Biochemist: The target is the Activator of Hsp90 ATPase homologue 1/2-like C-terminal domain-containing protein from Actinomycetes: MGRTDRASLLIHVDRTDVFAALTTREALLSWLPPQGMHGRFERFDLRQGGSYRLVLTYDDPSDAPGKTSADSDVSEARISRLVPGEQLVQQIDFESDDPAFQGTMQLEWNLRSVEEGTEVEIVARQVPDGIRARDHAQGITSSLANLAGYLEP

The starting nanobody, numbered sequentially like the target, is: QVQLQESGGGLVQPGGSLRLSCAASGSVFSILVTGWYRQDPGKGRELVALIFSDGTTKYAGSVKGRFTISRDNAKNTVYLEMSSLKPEDTAVYYCNAKIHLGLGLFLSFWGQGTQVTVSS

Co-folded model of the target and the binder:
């Protein structure tokens, strides 16, 4: 049985702007990399049936001495559903020698208009056992905060 | 940046004990999980033990009951206590730390390895 983790945040902009931030190359490169890193897409085809491959690099090379696992610095997602302004569903494939970090996780982004902006929900399904629920909640919440910081004045 | 330094390997007789250490430094991100893996020449690395951020542990079946993984947060160090060692435990032992950045993105860091040899 795969675990489902979820989080949500009200973002004070229209859902069209939120959706653009989830699907535009330049927007994703602005908010998705964590502080201290920058990203580059080797492939970017953000449409239903498409995929992307994001490579993360430290801003200061001295912060990653001896790093030898290129796959750990890479995110590859397949886009299984794309409903403009409403929903984005991605399939994240993990590559690891450890069964606790294997499988395919589904990330659902659900957007709902409310009076003050957009309620943005992330639903992660089939979460690998190695990603503990408390750690994942913190990670998802941090990503939502980055998105909000990018979008809100 | 996470740097991992293993220590504590060596030569022991069957039935003996060793304690491996993995000291982490330079971390800017919270470590999700730290683990020990081992490798024979020409083979892939196999999982030995994991300790998660919440303190939960996981062991390979071949070492369960003989090995104990633990963490000292004050020293940023993870230990592998190995007892009742067998010749089959001979391998290079590697420490690995994973940082989850959210949305399925990981950074994975490896130490340089420490040799454990169990022979009479």
């Amino acid at each position: 049985m795969g675990r489902t983790d979820r989080a949500s945040l009200l973002i004070h902009v229209d859902r069209t702007d939120v959706f653009a931030a989830l699907t535009t190359r330049e927007a994703l490169l602005s908010w998705l990399p964590p502080q201290g890193m920058h990203g580059r897409f080797e492939r970017f085809d953000l449409r239903q049936g498409g995929s992307y491959r994001l490579v993360l690099t430290y801003d200061d090379p001295s912060d990653a001495p001896g790093k030898t696992s290129a796959d750990s610095d890479v995110s590859e997602a397949r886009i299984s559903r794309l409903v403009p302004g409403e929903q984005l569903v991605q399939q994240i494939d993990f590559e690891s020698d450890d069964p606790a970090f294997q499988g395919t996780m589904q990330l659902e982004w659900n957007l709902r208009s409310v009076e003050e902006g957009t309620e943005v929900e992330i639903v992660a399904r089939q979460v690998p056992d190695g990603i503990r629920a408390r750690d994942h909640a913190q990670g998802i919440t941090s990503s939502l905060a980055n998105l909000a910081g990018y979008l809100e004045p | 940046q996470v740097q991992l330094q293993e220590s504590g390997g060596g030569l022991v007789q069957p039935g003996g004990s060793l304690r491996l250490s993995c000291a982490a430094s330079g971390s800017v991100f919270s470590i999700l999980v730290t683990g020990w893996y081992r490798q024979d020449p020409g083979k892939g690395r196999e999982l030995v033990a994991l300790i998660f951020s919440d303190g939960t542990t996981k062991y390979a079946g071949s070492v369960k009951g003989r090995f104990t993984i633990s963490r000292d947060n004050a020293k940023n160090t993870v230990y592998l206590e190995m007892s009742s060692l067998k010749p089959e435990d001979t391998a290079v032992y590697y420490c690995n730390a994973k940082i989850h950045l959210g949305l399925g993105l990981f950074l994975s860091f490896w130490g340089q390895g420490t040799q454990v040899t169990v022979s009479s």

Structural biologist: Every structure here, and every verdict on binding, comes from computation rather than measurement.

Biochemist: What happens with F29L and L107V?

Structural biologist: Computed binding holds level, so the starting design remains the incumbent. In CDR1, Phe29 only grazes the target, and leucine finds no lasting contact. In CDR3, Val107 keeps the leucine's contact with target Met37 and trades Asp73 for Tyr58.

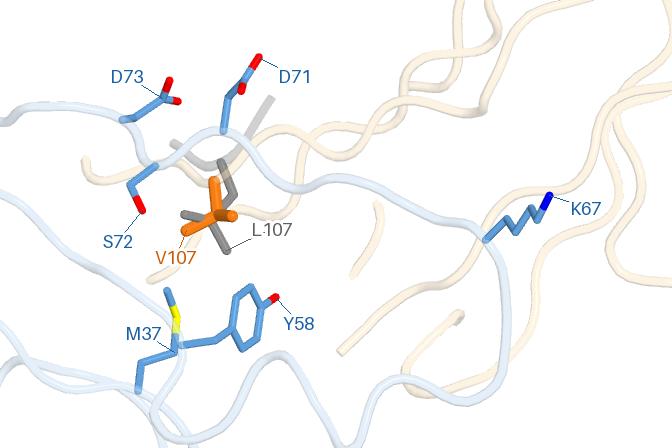
L107V beside target Met37, Tyr58 and Asp73, with the old side chain gray, the new one orange and target residues blue. These views use one predicted model apiece and draw its polar contacts as dashes; only those that persist from model to model count as bonds in the text.

Biochemist: And D54V with F106E?

Structural biologist: The pair is predicted to impair binding and is dropped. Asp54 in CDR2 forms a salt bridge with target Arg132, while Phe106 in CDR3 rests against target Phe94, Phe101 and Ile131. The variant cannot be placed reliably. Removing the charge partner or putting a carboxylate among hydrophobic groups could each be responsible.

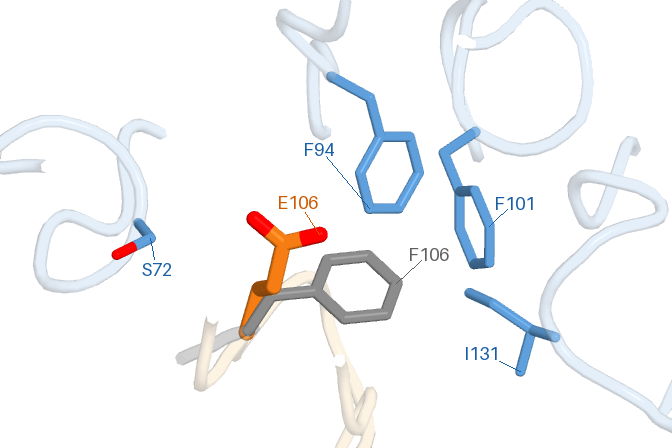
F106E laid onto the earlier design's pose, with target Phe94, Phe101 and Ile131.

Biochemist: What about H100Y and S108D, both in CDR3?

Structural biologist: Computed binding goes up, making this the incumbent. Tyr100 retains the histidine's packing against target Ile131 and His136 and adds a hydrogen bond to His136. Asp108 keeps the backbone hydrogen bond to target Lys67 but loses the one to Ser72. Binder Thr56 also gains contact with target Arg132. Tyrosine's extra bond may help, though the swaps' effects cannot be separated.

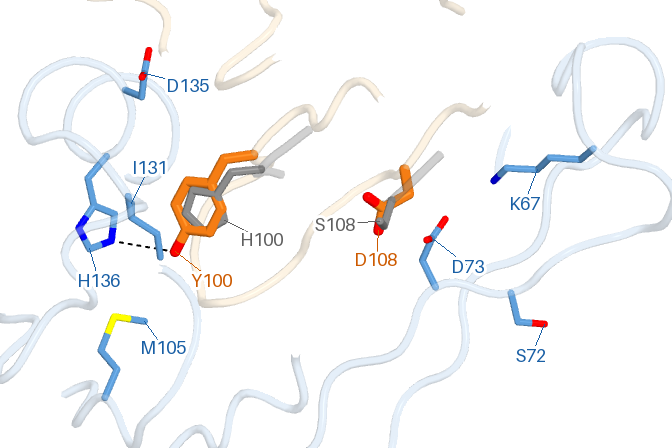
H100Y and S108D with target Lys67, Ser72, Ile131 and His136.

Biochemist: How does G104E fare?

Structural biologist: It scores about level with the incumbent and is not kept. This CDR3 glycine hardly meets the target, whereas glutamate hydrogen-bonds to target Tyr52, lies against Ile92 and makes a backbone hydrogen bond to Ser75. Neighbouring contacts rearrange, with binder Phe106 losing target Ile131, for example, so gains and losses may cancel.

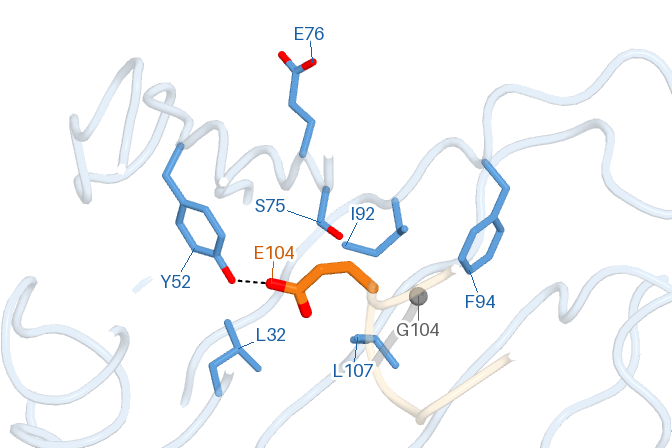
G104E with target Tyr52, Ser75 and Ile92.

Biochemist: What does L32I do in CDR1?

Structural biologist: It is predicted to improve binding and joins the incumbent. Leucine touches target Phe101, Ile131 and Asp135; isoleucine keeps only Phe101 and Asp135. The contacts don't explain the gain, although branching nearer the backbone might suit the loop's shape.

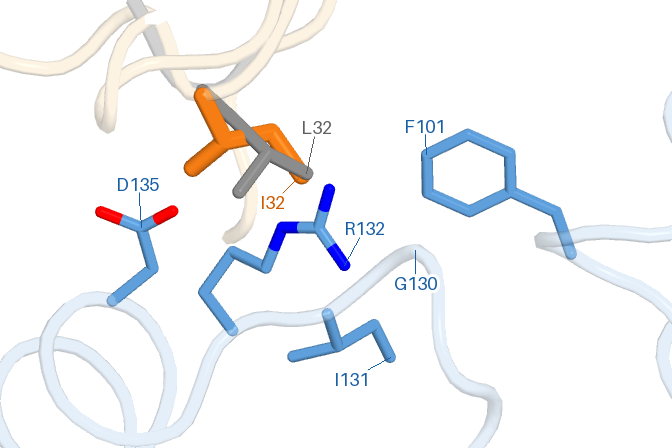
L32I with target Phe101, Ile131 and Asp135.

Biochemist: And G104E with Ile32 now in place?

Structural biologist: Computed binding is again essentially unchanged, so glycine stays. Glutamate makes the same hydrogen bonds to target Tyr52 and Ser75, while binder Phe52 and Phe106 again lose target Phe101 and Ile131, respectively. There seems to be room here, but filling it this way brings no net benefit.

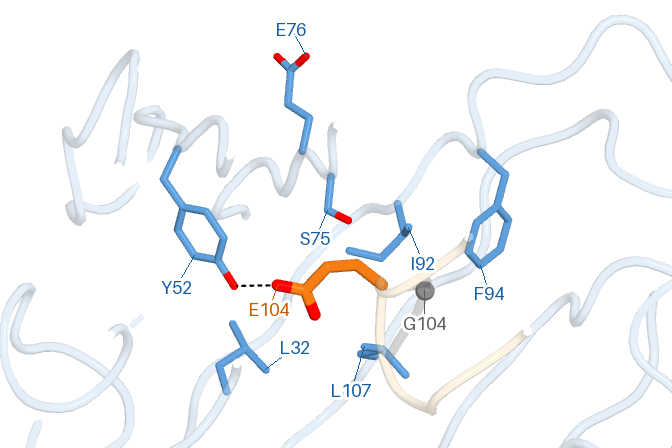
G104E in the Ile32 design, with target Tyr52, Ser75 and Ile92.

Biochemist: What comes of F109Y in CDR3?

Structural biologist: The prediction hardly moves, and Phe109 stays. Either ring sits against target Tyr58, and tyrosine adds a hydrogen bond to it. That bond may merely replace one the hydroxyl would make with water.

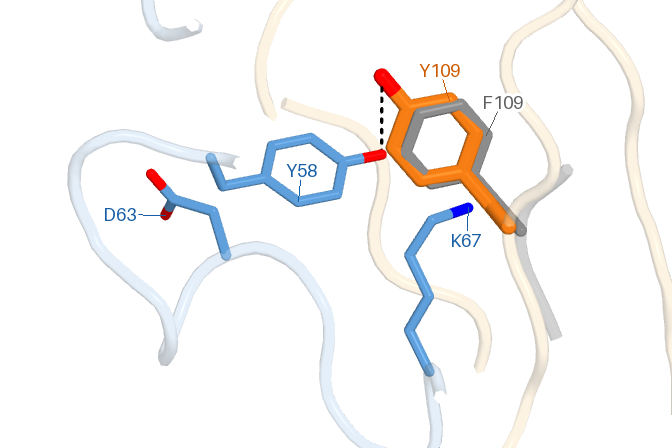
F109Y with target Tyr58, Asp63 and Lys67.

Biochemist: How about T56V and K58S in CDR2?

Structural biologist: Together they score above the incumbent and replace it. Valine lies against target Arg132 as threonine does, with a methyl in place of the hydroxyl. Lys58 only brushes target Ala100, and serine has no steady partner. A less polar neighbour may suit arginine's hydrocarbon stem, but the contacts change little and neither swap is tested alone.

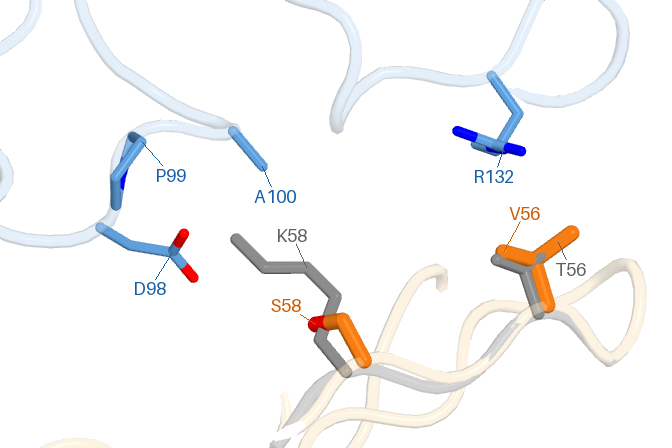
T56V and K58S with target Ala100 and Arg132.

Biochemist: What does the round with V28T show?

Structural biologist: Computed binding stays about the same, so valine remains. Neither side chain at this CDR1 position makes sustained contact with the target. Framework Leu47 picks up target Asp98, with no evident benefit.

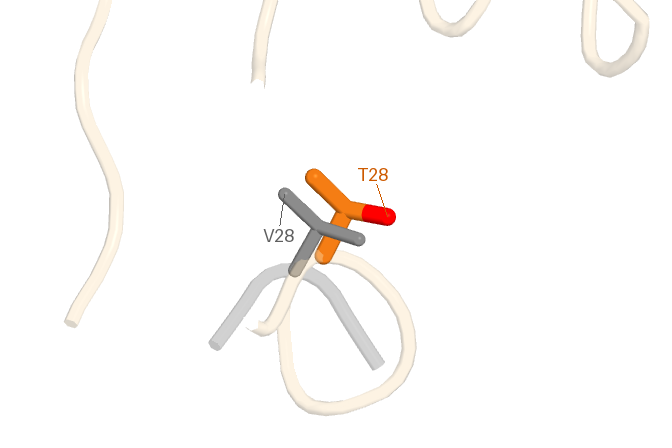
V28T, with no target residue close enough to be drawn.

Biochemist: And F109S?

Structural biologist: Computed binding goes down, and the swap is discarded. Phe109 lies against target Tyr58 and Lys67, and serine holds on to neither. Since tyrosine is tolerated, the ring's broad surface is probably what counts.

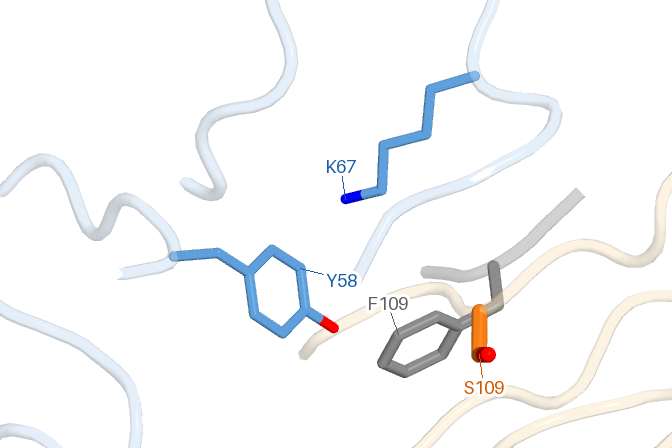
F109S with target Tyr58 and Lys67.

Biochemist: What about L103D in CDR3?

Structural biologist: It scores below the incumbent, which stands. Leu103 nestles among the target's Trp31, Leu107, Trp109 and Ser143, which aspartate only skims. This largely hydrophobic pocket presumably offers little compensation for stripping water from a charged group.

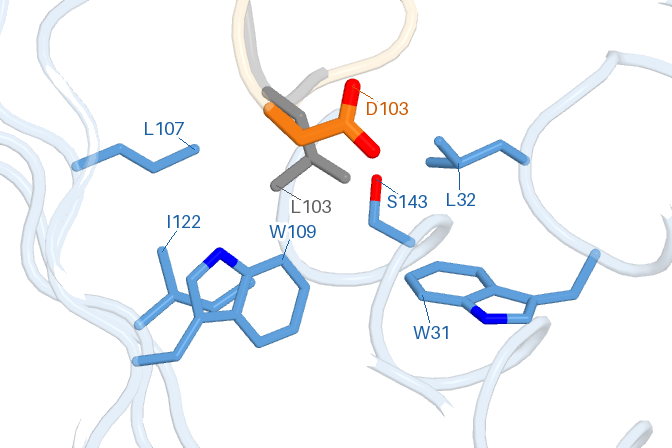
L103D with target Trp31, Leu107, Trp109 and Ser143.

Biochemist: How do F52G and L101Y turn out?

Structural biologist: They are predicted to impair binding severely, and neither is kept. Phe52 in CDR2 spans target Ala100, Phe101, Gly130 and Arg132, and glycine loses them all. In CDR3, Tyr101 still meets target Pro34 but lacks the leucine's backbone hydrogen bond to Ser143. The nanobody shifts, and its Asp54 and Val56 let go of target Arg132. Losing the ring could unseat CDR2, though the bulkier tyrosine may contribute.

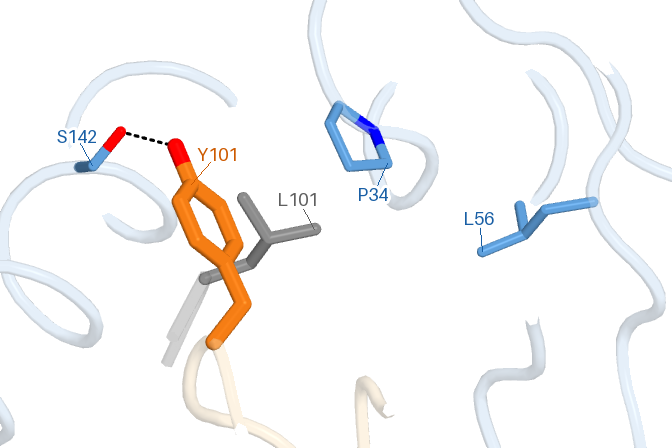
L101Y with target Pro34, Leu56 and Ser142.

Biochemist: What does K98M do?

Structural biologist: Computed binding falls, so lysine stays at this CDR3 position. Both side chains touch target Phe101, leaving the drop unexplained by contacts alone. Lysine's positive charge might interact favorably with the aromatic face, which methionine cannot reproduce.

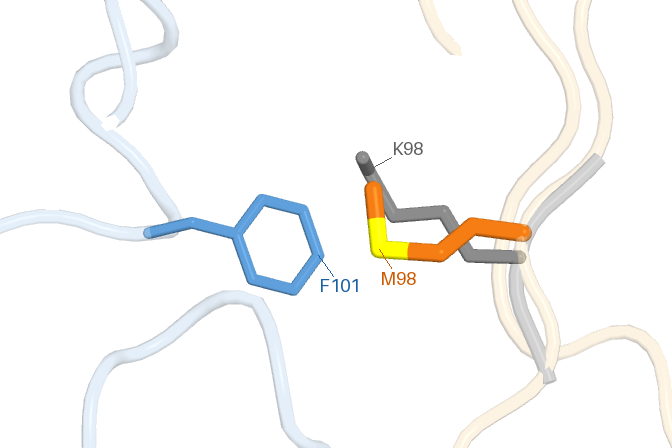
K98M with target Phe101.

Biochemist: And S53A with L103K?

Structural biologist: That variant scores far below the incumbent and is set aside. In CDR2, alanine loses Ser53's hydrogen bond to target Asp135. Lys103 hydrogen-bonds to the backbone of target Trp31 and Leu32, but gives up the leucine's packing against target Leu107 and Trp109. As with aspartate, a charge seems ill suited to that pocket, though the lost serine bond may share the blame.

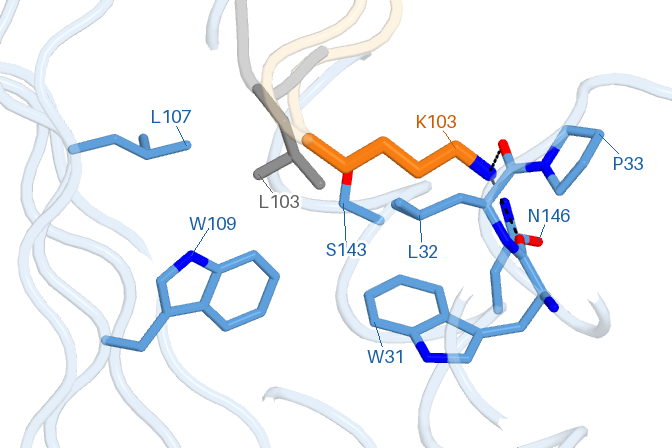
L103K with target Trp31, Leu32, Leu107 and Trp109.

Biochemist: What if K98M is combined with Y100A?

Structural biologist: Computed binding goes down sharply, and the incumbent stays. Met98 still touches target Phe101, but Ala100 loses the tyrosine's packing on target Ile131 and His136, along with its hydrogen bond. The pose moves, costing contacts at binder Ile32, Val56 and Asp108. K98M alone does less harm, suggesting that the tyrosine helps seat the nanobody.

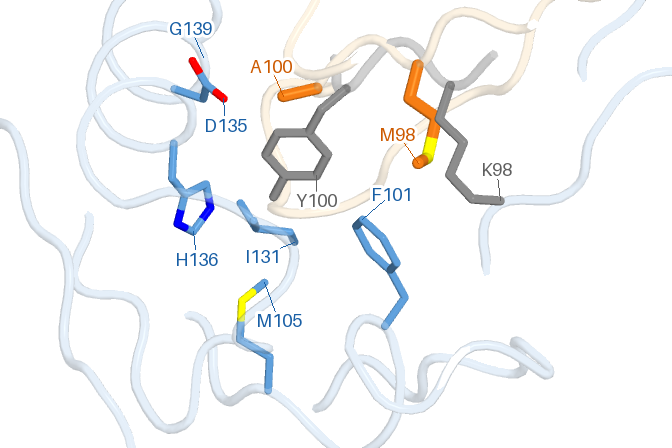
Y100A and K98M with target Phe101, Ile131 and His136.

Biochemist: What about D54N?

Structural biologist: It is predicted to impair binding greatly, so Asp54 stays. Asparagine is similar in size but neutral, and the salt bridge to target Arg132 disappears. Binder Phe52 and Val56 lose that arginine too, so the charge probably holds it where its neighbours can pack. This also fits the earlier decline in the pair containing D54V.

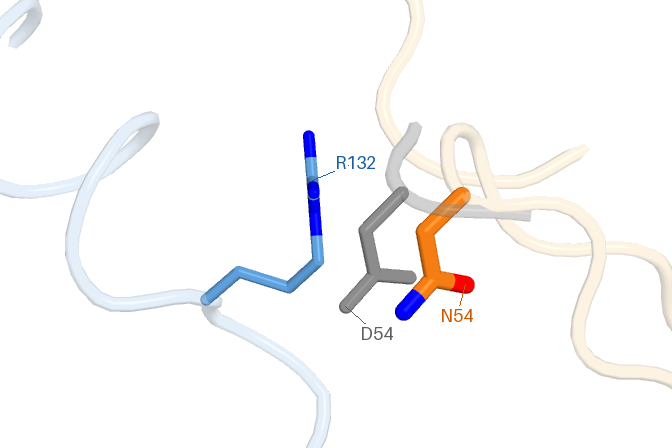
D54N with target Arg132.

Biochemist: Which design comes out best overall?

Structural biologist: The one carrying L32I, T56V, K58S, H100Y and S108D. Its computed binding is far above the starting design's, and its interface is predicted with confidence: QVQLQESGGGLVQPGGSLRLSCAASGSVFSIIVTGWYRQDPGKGRELVALIFSDGVTSYAGSVKGRFTISRDNAKNTVYLEMSSLKPEDTAVYYCNAKIYLGLGLFLDFWGQGTQVTVSS

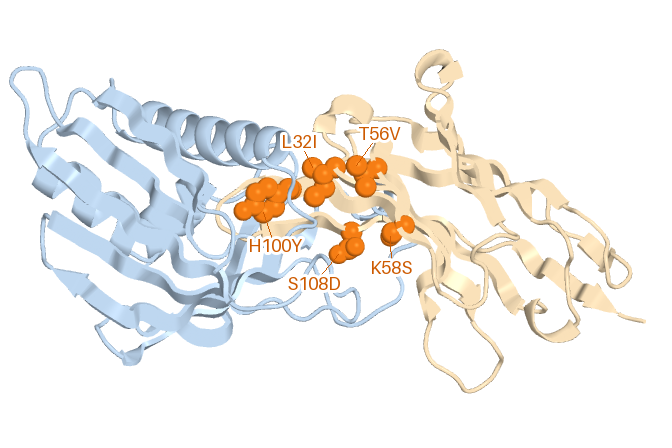
The whole final complex, with the target pale blue, the binder pale orange and side chains that differ from the start as orange spheres.

Biochemist: So what does this target want from a binder?

Structural biologist: In CDR2, the predictions favor a negative charge at position 54 facing target Arg132, flanked by aromatic Phe52 and small, nonpolar Val56, with Ser53 hydrogen-bonding to target Asp135. The evidence is firmest for Asp54, since the others change only in pairs. Against target Phe101, they favor isoleucine at binder position 32 and lysine at 98.

In CDR3, they favor hydrophobic Leu103 in the pocket lined by target Trp31 and Trp109, Tyr100 against target Ile131 and His136, and an aromatic ring at 109 against target Tyr58. Phe106 covers the hydrophobic patch around target Phe94, though its contribution is never isolated.

The changes to avoid are neutralizing binder position 54 or 98, putting a charge at 103 and probably 106, and shrinking the rings at 100, 109 and probably 52. Positions 28, 29, 104 and 107 tolerate the swaps tried, and an added hydrogen bond does not by itself raise predicted binding.